# Antibody Fv mutations at the interface with a Jannaschia Hpt domain

The target is an Hpt domain-containing protein from Jannaschia.

Target (residues unprefixed): MIDTERIAELQAEIGAEDLSCIVSVYLEEARATLAQIAAGLTEEDHARAIHFLRSGALNIGLSGVADVAGKMTCRAASSRDDCADRFRDVLDHTMAEVTDSLA

Starting Fv (heavy chain H:, light chain L:, each numbered sequentially): VH: EVQLQQSGADLVKPGASVKLSCTASGFSLILSYIHWVKQRPEQGLEWIGRILWRYRTTKYDPKFQGKATITTDTSSNTAYLQLSSLTSEDTAVYYCASSSLFDSIEADYWGQGTSVTVSS VL: DIQMTQSPASLSASVGETVTITCRASGNIDNDLAWYQQKQGKSPQLLVYSASFLADGVPSRFSGSGSGTQYSLKINSLQPEDFGSYYCQHEEGSQWTFGGGTKLEIK

In silico complex, binder last:
Amino acid sequence: MIDTERIAELQAEIGAEDLSCIVSVYLEEARATLAQIAAGLTEEDHARAIHFLRSGALNIGLSGVADVAGKMTCRAASSRDDCADRFRDVLDHTMAEVTDSLA
Amino acid sequence: EVQLQQSGADLVKPGASVKLSCTASGFSLILSYIHWVKQRPEQGLEWIGRILWRYRTTKYDPKFQGKATITTDTSSNTAYLQLSSLTSEDTAVYYCASSSLFDSIEADYWGQGTSVTVSS
Amino acid sequence: DIQMTQSPASLSASVGETVTITCRASGNIDNDLAWYQQKQGKSPQLLVYSASFLADGVPSRFSGSGSGTQYSLKINSLQPEDFGSYYCQHEEGSQWTFGGGTKLEIK
């Protein structure tokens, strides 16, 4: 799910092409961050990773990503891979929704 | 690293205008907001508004509509706050601060503040 | 529009004491809340982001907590350098809203 008001505001401010580029940069960085979570992080580094995922998503209108990040508790080795996979699926779904919104 | 350097203190008369500056160094301004914050003597922080640097688009708190104008000069990496029709209520320290679309702790920087005194 | 109500407005405490400052939002803000410290004559500095995460270099005696509309900053074992003013802040759509502030003074 996306925050259509925030996306429309950003699109009006910077244009669709630049907004699409910014969303792509965020998603690339988000996938790298999820790979770090899947590999295992200290409690402090995990908190920073969650902050990055949530804050960036809110700022650019990716409300579904922000919601999942805010509820993420996947530090345990037994769940990290599944949690990262669910998160990655959310990222992929969000990318498609943003692309459709900007069309 | 990232720094925000603000202009020096101003003593101004009621009814005049003042233009405060905030010069950025050490970061990319394309994805940056520059915010302006007012603090009256012995009072709290009030958000005035912000500008999205590259695109020069602004938002203001309704309280400051018509009072404050935020602009930029990209060639000098400087943001400005202009305050018009000054009254004693405008006597305050004014801060600039940055944030980014990606919301990083490293992107949240504050200038040192500029004191504006409005007196007859 | 979300409004932030911060309490107490002022607080006196001794070195070594534990204090708690609260911030109440007029609607759910989903932990999108920061805490700033401002020492006399200086710019605000970030202490806590996303309600509970410490900024780099902030001592562990600081902690943030809360959810929904109610948030707190706790300072354990106060040190002389902790006296000053504290502000909560909410960000929504690139707009900032500050709480009214808490002045923490030495007793």
């Amino acid at each position: 799910m996306i925050d259509t008001e925030r996306i429309a505001e950003l699109q009006a401010e910077i244009g669709a092409e630049d907004l699409s580029c910014i969303v792509s940069v965020y998603l690339e960085e988000a996938r790298a961050t999820l790979a770090q979570i899947a590999a295992g992080l200290t409690e402090e580094d995990h908190a920073r990773a969650i902050h990055f995922l949530r804050s960036g998503a809110l700022n650019i209108g990716l409300s579904g990503v922000a919601d999942v990040a805010g509820k993420m508790t996947c530090r345990a080795a037994s769940s990290r891979d599944d949690c990262a996979d669910r998160f990655r699926d959310v990222l992929d779904h969000t990318m498609a929704e943003v692309t459709d919104s900007l069309a | 690293e990232v720094q925000l350097q603000q202009s020096g203190a101003d003593l101004v008369k009621p009814g005049a205008s003042v233009k405060l500056s905030c010069t950025a160094s050490g970061f990319s301004l394309i994805l940056s907001y520059i915010h302006w914050v007012k603090q009256r003597p012995e009072q709290g922080l009030e958000w005035i508004g912000r500008i999205l640097w590259r695109y020069r688009t602004t938002k203001y708190d309704p309280k400051f509509q018509g009072k404050a104008t935020i602009t930029t000069d990209t060639s000098s990496n400087t943001a400005y706050l202009q305050l018009s029709s000054l009254t004693s209520e405008d006597t305050a320290v004014y801060y600039c601060a940055s944030s980014s679309l990606f919301d990083s702790i490293e992107a949240d920087y504050w200038g040192q503040g500029t004191s504006v005194t409005v007196s007859s | 529009d979300i409004q932030m109500t911060q309490s107490p407005a002022s607080l006196s405490a001794s070195v070594g004491e534990t204090v708690t400052i609260t911030c109440r939002a007029s609607g759910n803000i989903d932990n999108d809340l920061a805490w700033y410290q401002q020492k006399q004559g200086k710019s605000p500095q970030l202490l806590v982001y996303s309600a509970s995460f410490l900024a780099d270099g902030v001592p562990s005696r600081f902690s943030g907590s809360g959810s929904g509309t109610q948030y707190s900053l706790k300072i354990n074992s106060l040190q002389p350098e902790d006296f000053g003013s504290y502000y909560c802040q909410h960000e929504e759509g690139s707009q900032w809203t500050f709480g009214g502030g808490t002045k923490l003074e030495i007793k």

All structures and binding effects described here are computed predictions, not measurements.

## The heavy-chain loops near Ile22 and Ile14

The first candidate carries H:L101I in CDR-H3, where leucine rests against target Ile22 and its backbone hydrogen-bonds to Asn59. The mutation presumably makes the binder inferior to the starting design in predicted binding. No reliable complex emerges; branching nearer the backbone may fit poorly in these surroundings.

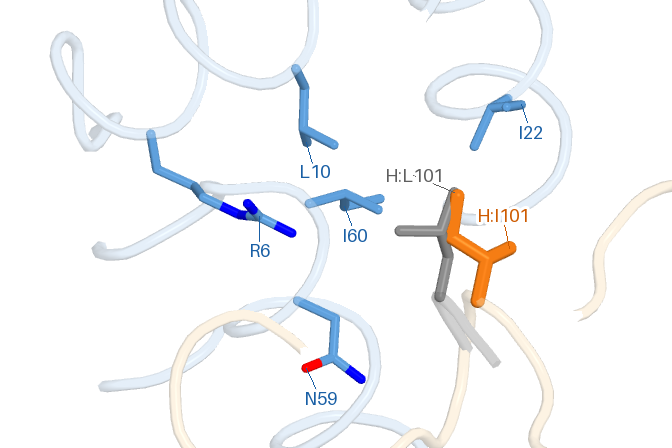
H:L101I near Arg6, Leu10, Ile22, Asn59 and Ile60, with the old side chain gray, the new one orange and target residues blue. Here and below, any dashes link polar atoms that lie close in one sampled model; a bond that most other predictions lack is treated as absent in the text.

H:Y55H replaces a CDR-H2 tyrosine that lies against Ile14 and Asp18 and hydrogen-bonds to the latter. Taken on its own, it appears to disfavor modelled binding. The pose is uncertain, but the smaller, more polar ring may cover Ile14 less well.

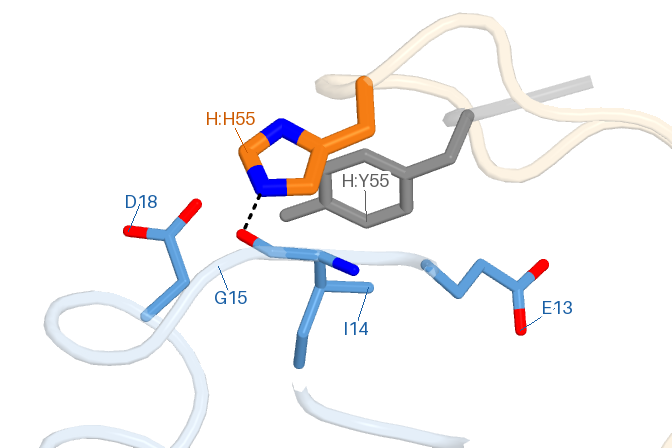
H:Y55H near Glu13, Ile14, Gly15 and Asp18.

## The surface around His51 and Ser55

L:Y49P removes a framework ring that touches His51. As long as it is included, the binder is expected to track the starting design closely. Proline still reaches His51, while L:Ser50 trades its hydrogen bond to that residue for packing, so the ring seems dispensable here.

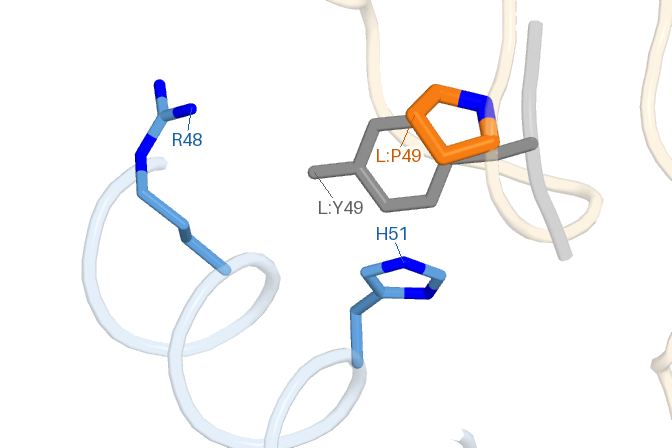
L:Y49P near Arg48 and His51.

The next candidate pairs H:D103N with L:F53I. The CDR-H3 aspartate hydrogen-bonds to Ser55, and the CDR-L2 phenylalanine contacts Ala47. With both mutations, the binder likely ranks above the starting design in predicted binding and becomes the best design so far. H:Asn103 only grazes Phe52, L:Ile53 keeps the Ala47 contact, and L:Asp32 gains a salt bridge to Arg54. Removing a charge near hydrophobic surface may help, but neither mutation is tested alone.

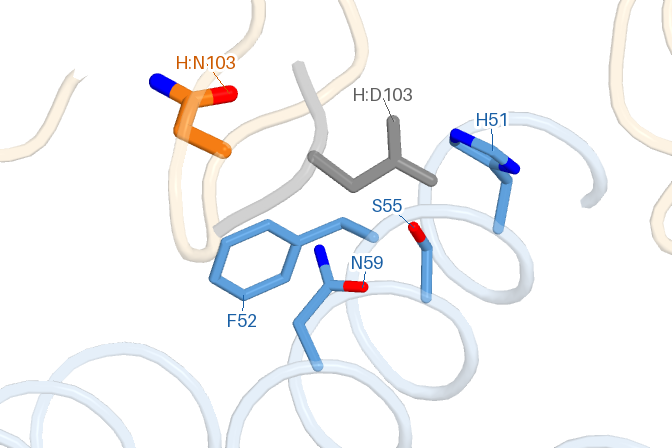
H:D103N near His51, Phe52, Ser55 and Asn59.

## CDR-H3 and the surrounding loops

H:F102L is combined with L:D30Y and L:N31Y. H:Phe102 lies against Ile22, Val25 and Tyr26; in CDR-L1, the L:Asp30 backbone hydrogen-bonds to Arg54, which L:Asn31 brushes. The set presumably leaves predicted binding on par with the best design so far and is not kept. Leucine contacts Ile22 and Ile60, perhaps an adequate hydrophobic substitute. The tyrosines preserve the earlier contacts, although the L:Asp32 salt bridge disappears.

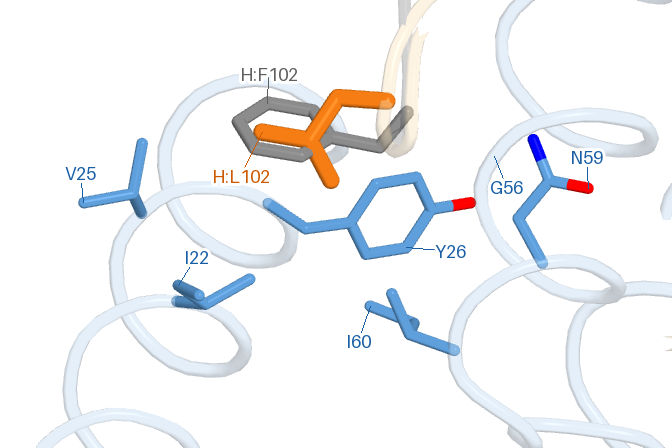
H:F102L near Ile22, Val25, Tyr26, Gly56, Asn59 and Ile60.

H:L101I returns alongside H:S104F and L:Y49W. H:Leu101 now contacts Ile60 as well as Ile22 and Asn59, H:Ser104 skims His51 and Ser55, and L:Tyr49 meets His51. Taken together, the mutations appear to disfavor modelled binding strongly. The complex cannot be placed reliably; two enlarged side chains might crowd the His51 region.

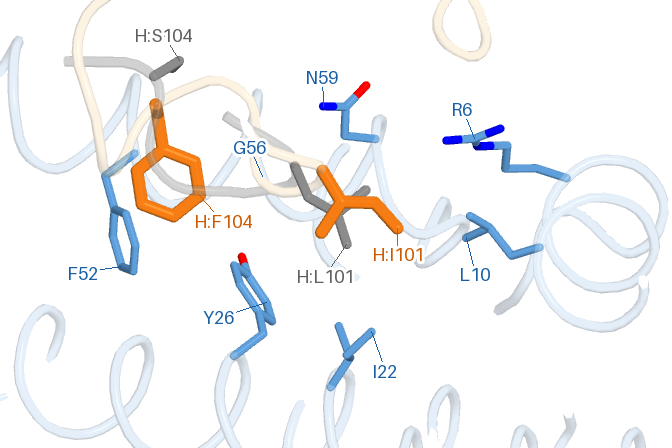
H:L101I and H:S104F near Arg6, Leu10, Ile22, Tyr26, Phe52, Gly56 and Asn59.

H:L52D and H:L101F alter a CDR-H2 leucine at the fringe of Glu13 and Ile14, and the CDR-H3 leucine against Ile22 and Ile60. As long as both are included, the binder is predicted to underperform the best design so far by a wide margin. No dependable pose results. Aspartate may repel Glu13, or phenylalanine may be too bulky.

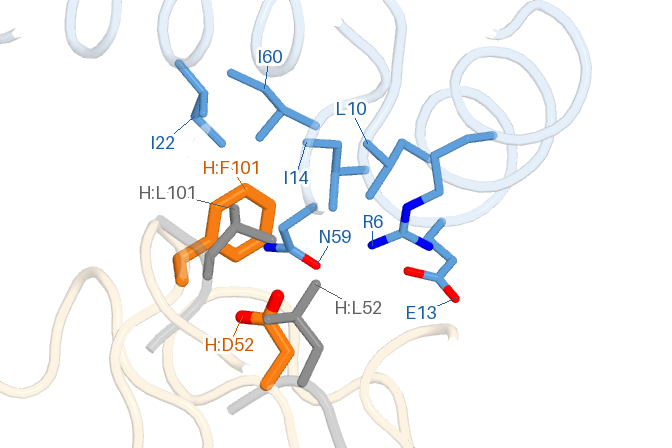
H:L101F and H:L52D near Arg6, Leu10, Glu13, Ile14, Ile22, Asn59 and Ile60.

## The helix bearing Arg6 and Glu13

H:Y33E replaces a CDR-H1 tyrosine hydrogen-bonded to Arg6. With it, the binder likely ranks below the best design so far in predicted binding. Despite its complementary charge, glutamate makes no lasting target contact, possibly because it is too short. H:Leu52 settles against Glu13, apparently without compensating.

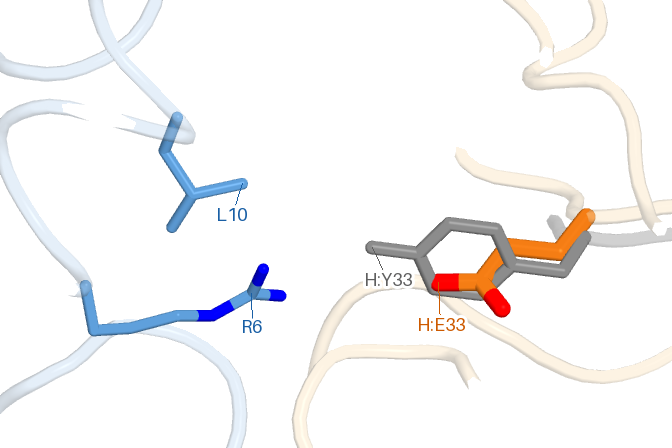
H:Y33E near Arg6 and Leu10.

H:T57N accompanies L:G93D. The CDR-H2 threonine both hydrogen-bonds to and nestles against Glu13, while the CDR-L3 glycine lightly touches Arg6 and Glu9. The pair presumably makes the binder far inferior to the best design so far in modelled binding. Without a trustworthy pose, a disturbed Glu13 contact and repulsion from Glu9 both remain possible causes.

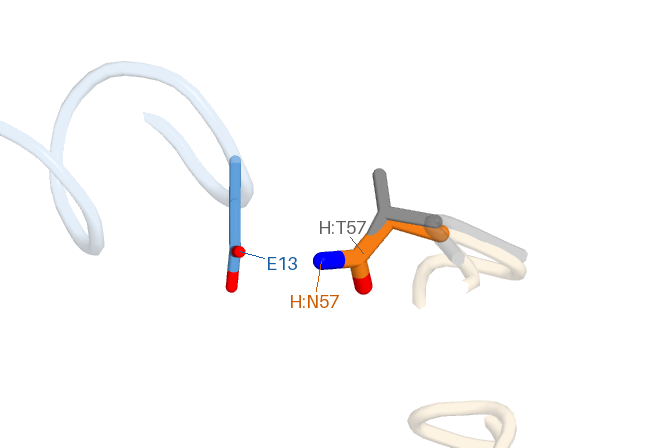
H:T57N beside Glu13.

## CDR-H3 near Asn59

H:S104P replaces the serine that skims His51 and Ser55. Taken on its own, it appears to favor predicted binding strongly and is carried forward. Proline sits against Asn59, and H:Tyr33 switches its hydrogen bond from Arg6 to Asn59. L:Tyr49 gains a hydrogen bond to Arg48, which L:Ile53 now contacts, while L:Ser50 loses its bond to His51. Proline restricts backbone rotation and may hold the loop in a shape that seats both chains better.

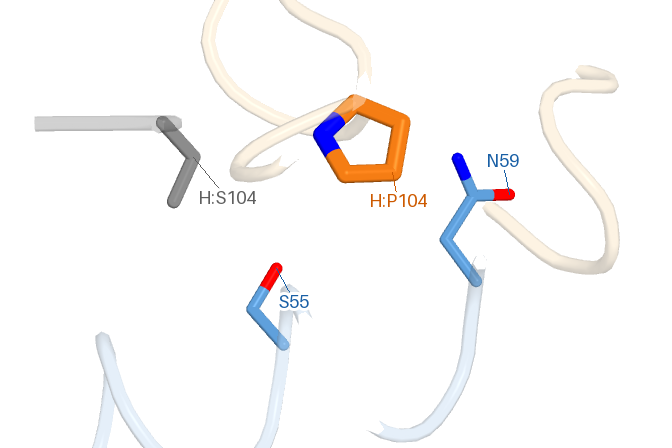
H:S104P near Ser55 and Asn59, with the old binder superimposed on the new pose.

## CDR-H2 and the Ile14 patch

One candidate combines H:R50K, H:Y55M and L:S50Y. H:Arg50 forms a salt bridge with Glu13, H:Tyr55 engages Ile14 and Asp18, and L:Ser50 lies against His51. As long as all three are included, the binder is expected to fall far short of the best design so far. Its placement is unresolved; lysine's shorter reach, the lost ring or added bulk at His51 could each contribute.

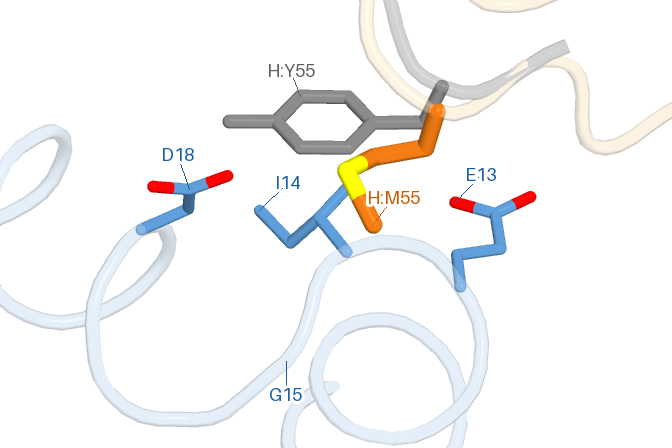
H:Y55M near Glu13, Ile14, Gly15 and Asp18.

H:L52W enlarges the leucine bordering Glu13 and Ile14. With it, the binder likely ranks below the best design so far in predicted binding. Tryptophan spans Leu10, Glu13, Ile14 and Ile22, and H:Phe102 and H:Asn103 reach Phe52. However, H:Asn103 loses a hydrogen bond to Ser55, and light-chain packing against His51 and Arg48 recedes. The ring may displace the binder, given its present neighbors.

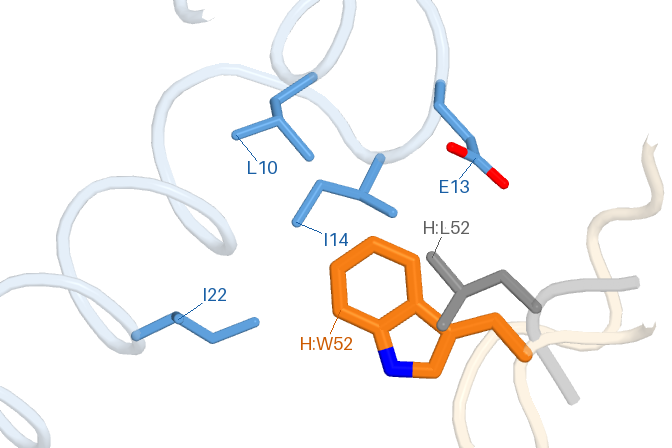
H:L52W near Leu10, Glu13, Ile14 and Ile22.

H:L52W is next joined by H:Y55F and H:L101I, changing the residues that border Glu13, hydrogen-bond to Asp18 and contact Ile22, respectively. The combination presumably makes the binder superior to the best design so far in predicted binding, and all three are kept. Tryptophan covers the same patch as before, and H:Phe55 loses the Asp18 hydrogen bond but adds Ile22. H:Ile101 retains Ile22 and the backbone bond to Asn59, while H:Phe102 gains Phe52 and Gly56. Since H:L52W and H:L101I each fared worse alone, the side chains may fit cooperatively around Ile22.

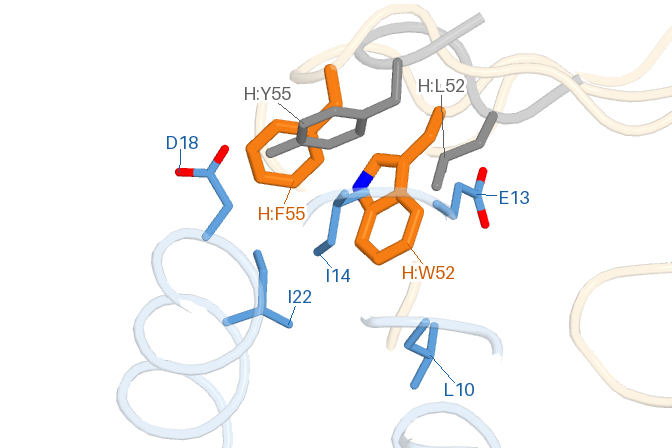
H:Y55F and H:L52W near Leu10, Glu13, Ile14, Asp18 and Ile22.

## The central cluster and its rim

H:I101H is tested with L:S50T and L:G93Y. H:Ile101 engages Ile22 and Asn59, L:Ser50 hydrogen-bonds to His51, and L:Gly93 grazes Arg6 and Asn59. Taken together, the mutations appear to disfavor modelled binding sharply. The hydrogen bonds to Asn59 and His51 survive, and L:Tyr93 bonds to Asp3 while touching Arg6 and Leu58. Yet H:His101 and H:Trp52 both lose Ile22, suggesting that new rim contacts cannot offset a disrupted hydrophobic center.

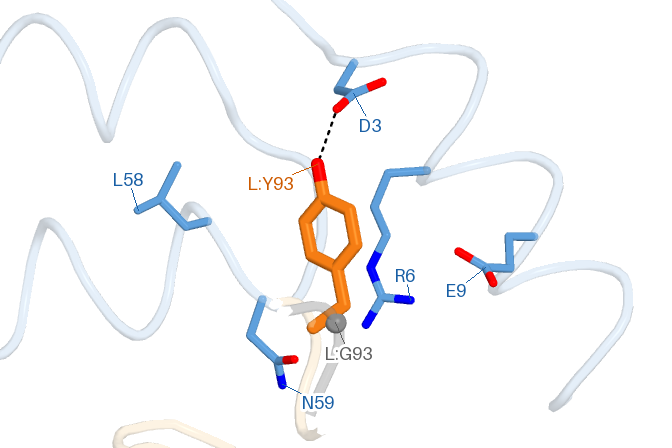
L:G93Y near Asp3, Arg6, Glu9, Leu58 and Asn59.

H:S32R replaces a CDR-H1 serine with no persistent target contact. As long as it is included, the binder is predicted to track the best design so far closely, and it is not adopted. Arginine also misses the target, which probably explains the tie, although contacts around Arg48 and His51 reshuffle.

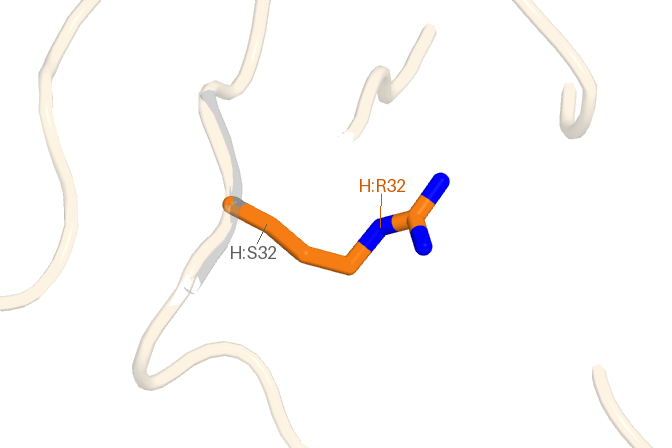
H:S32R, with no target residue close enough to be drawn.

H:F55Y restores a hydroxyl to the ring against Ile14, Asp18 and Ile22. With it, the binder likely ranks alongside the best design so far in predicted binding, and phenylalanine stays. Tyrosine touches the same residues without regaining the Asp18 hydrogen bond, suggesting that the ring matters more than its hydroxyl.

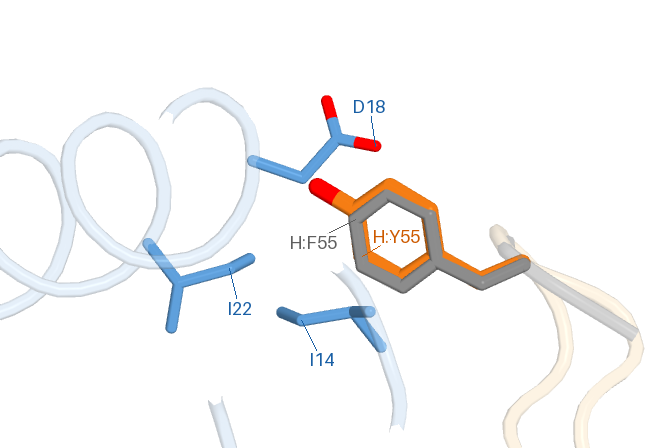
H:F55Y near Ile14, Asp18 and Ile22.

## The interface as a whole

The best design overall carries H:L52W, H:Y55F, H:L101I, H:D103N, H:S104P and L:F53I. It has a confidently modelled interface and is predicted to bind far better than the starting design.

Final Fv: VH: EVQLQQSGADLVKPGASVKLSCTASGFSLILSYIHWVKQRPEQGLEWIGRIWWRFRTTKYDPKFQGKATITTDTSSNTAYLQLSSLTSEDTAVYYCASSSIFNPIEADYWGQGTSVTVSS VL: DIQMTQSPASLSASVGETVTITCRASGNIDNDLAWYQQKQGKSPQLLVYSASILADGVPSRFSGSGSGTQYSLKINSLQPEDFGSYYCQHEEGSQWTFGGGTKLEIK

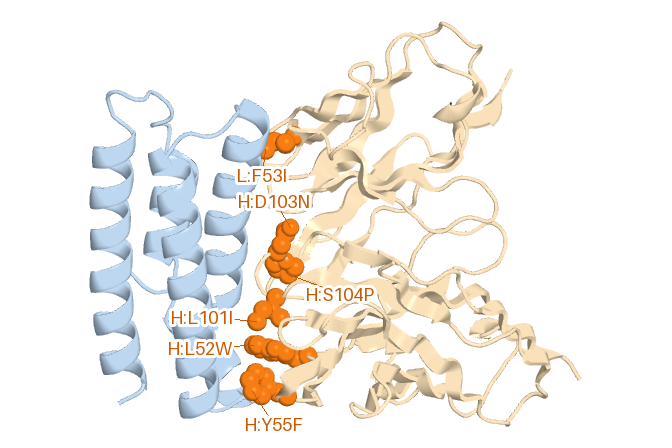
The final complex, with the target pale blue, the binder pale orange and side chains that differ from the start as orange spheres.

The predictions favor a hydrophobic cluster around target Ile14 and Ile22: H:Trp52 together with H:Ile101, phenylalanine or tyrosine at H:55, and a large nonpolar residue at H:102, where phenylalanine spans Val25, Tyr26, Phe52 and Ile60. Proline at H:104, against Ser55 and Asn59, gives the clearest single gain.

Polar partners surround this center in the favored model. H:Tyr33 and the H:101 backbone hydrogen-bond to Asn59, H:Arg50 and H:Thr57 engage Glu13, and H:Asn103 and L:Ser50 bond to His51. Salt bridges join H:Lys59 to Glu9, H:Glu106 to Arg48 and L:Asp32 to Arg54.

The predictions argue against histidine at H:55, glutamate at H:33, and introducing H:Trp52 or H:Ile101 alone. On weaker evidence from combined mutations, they also discourage acidic residues facing Glu9 or Glu13, added bulk near His51, and rings at H:101.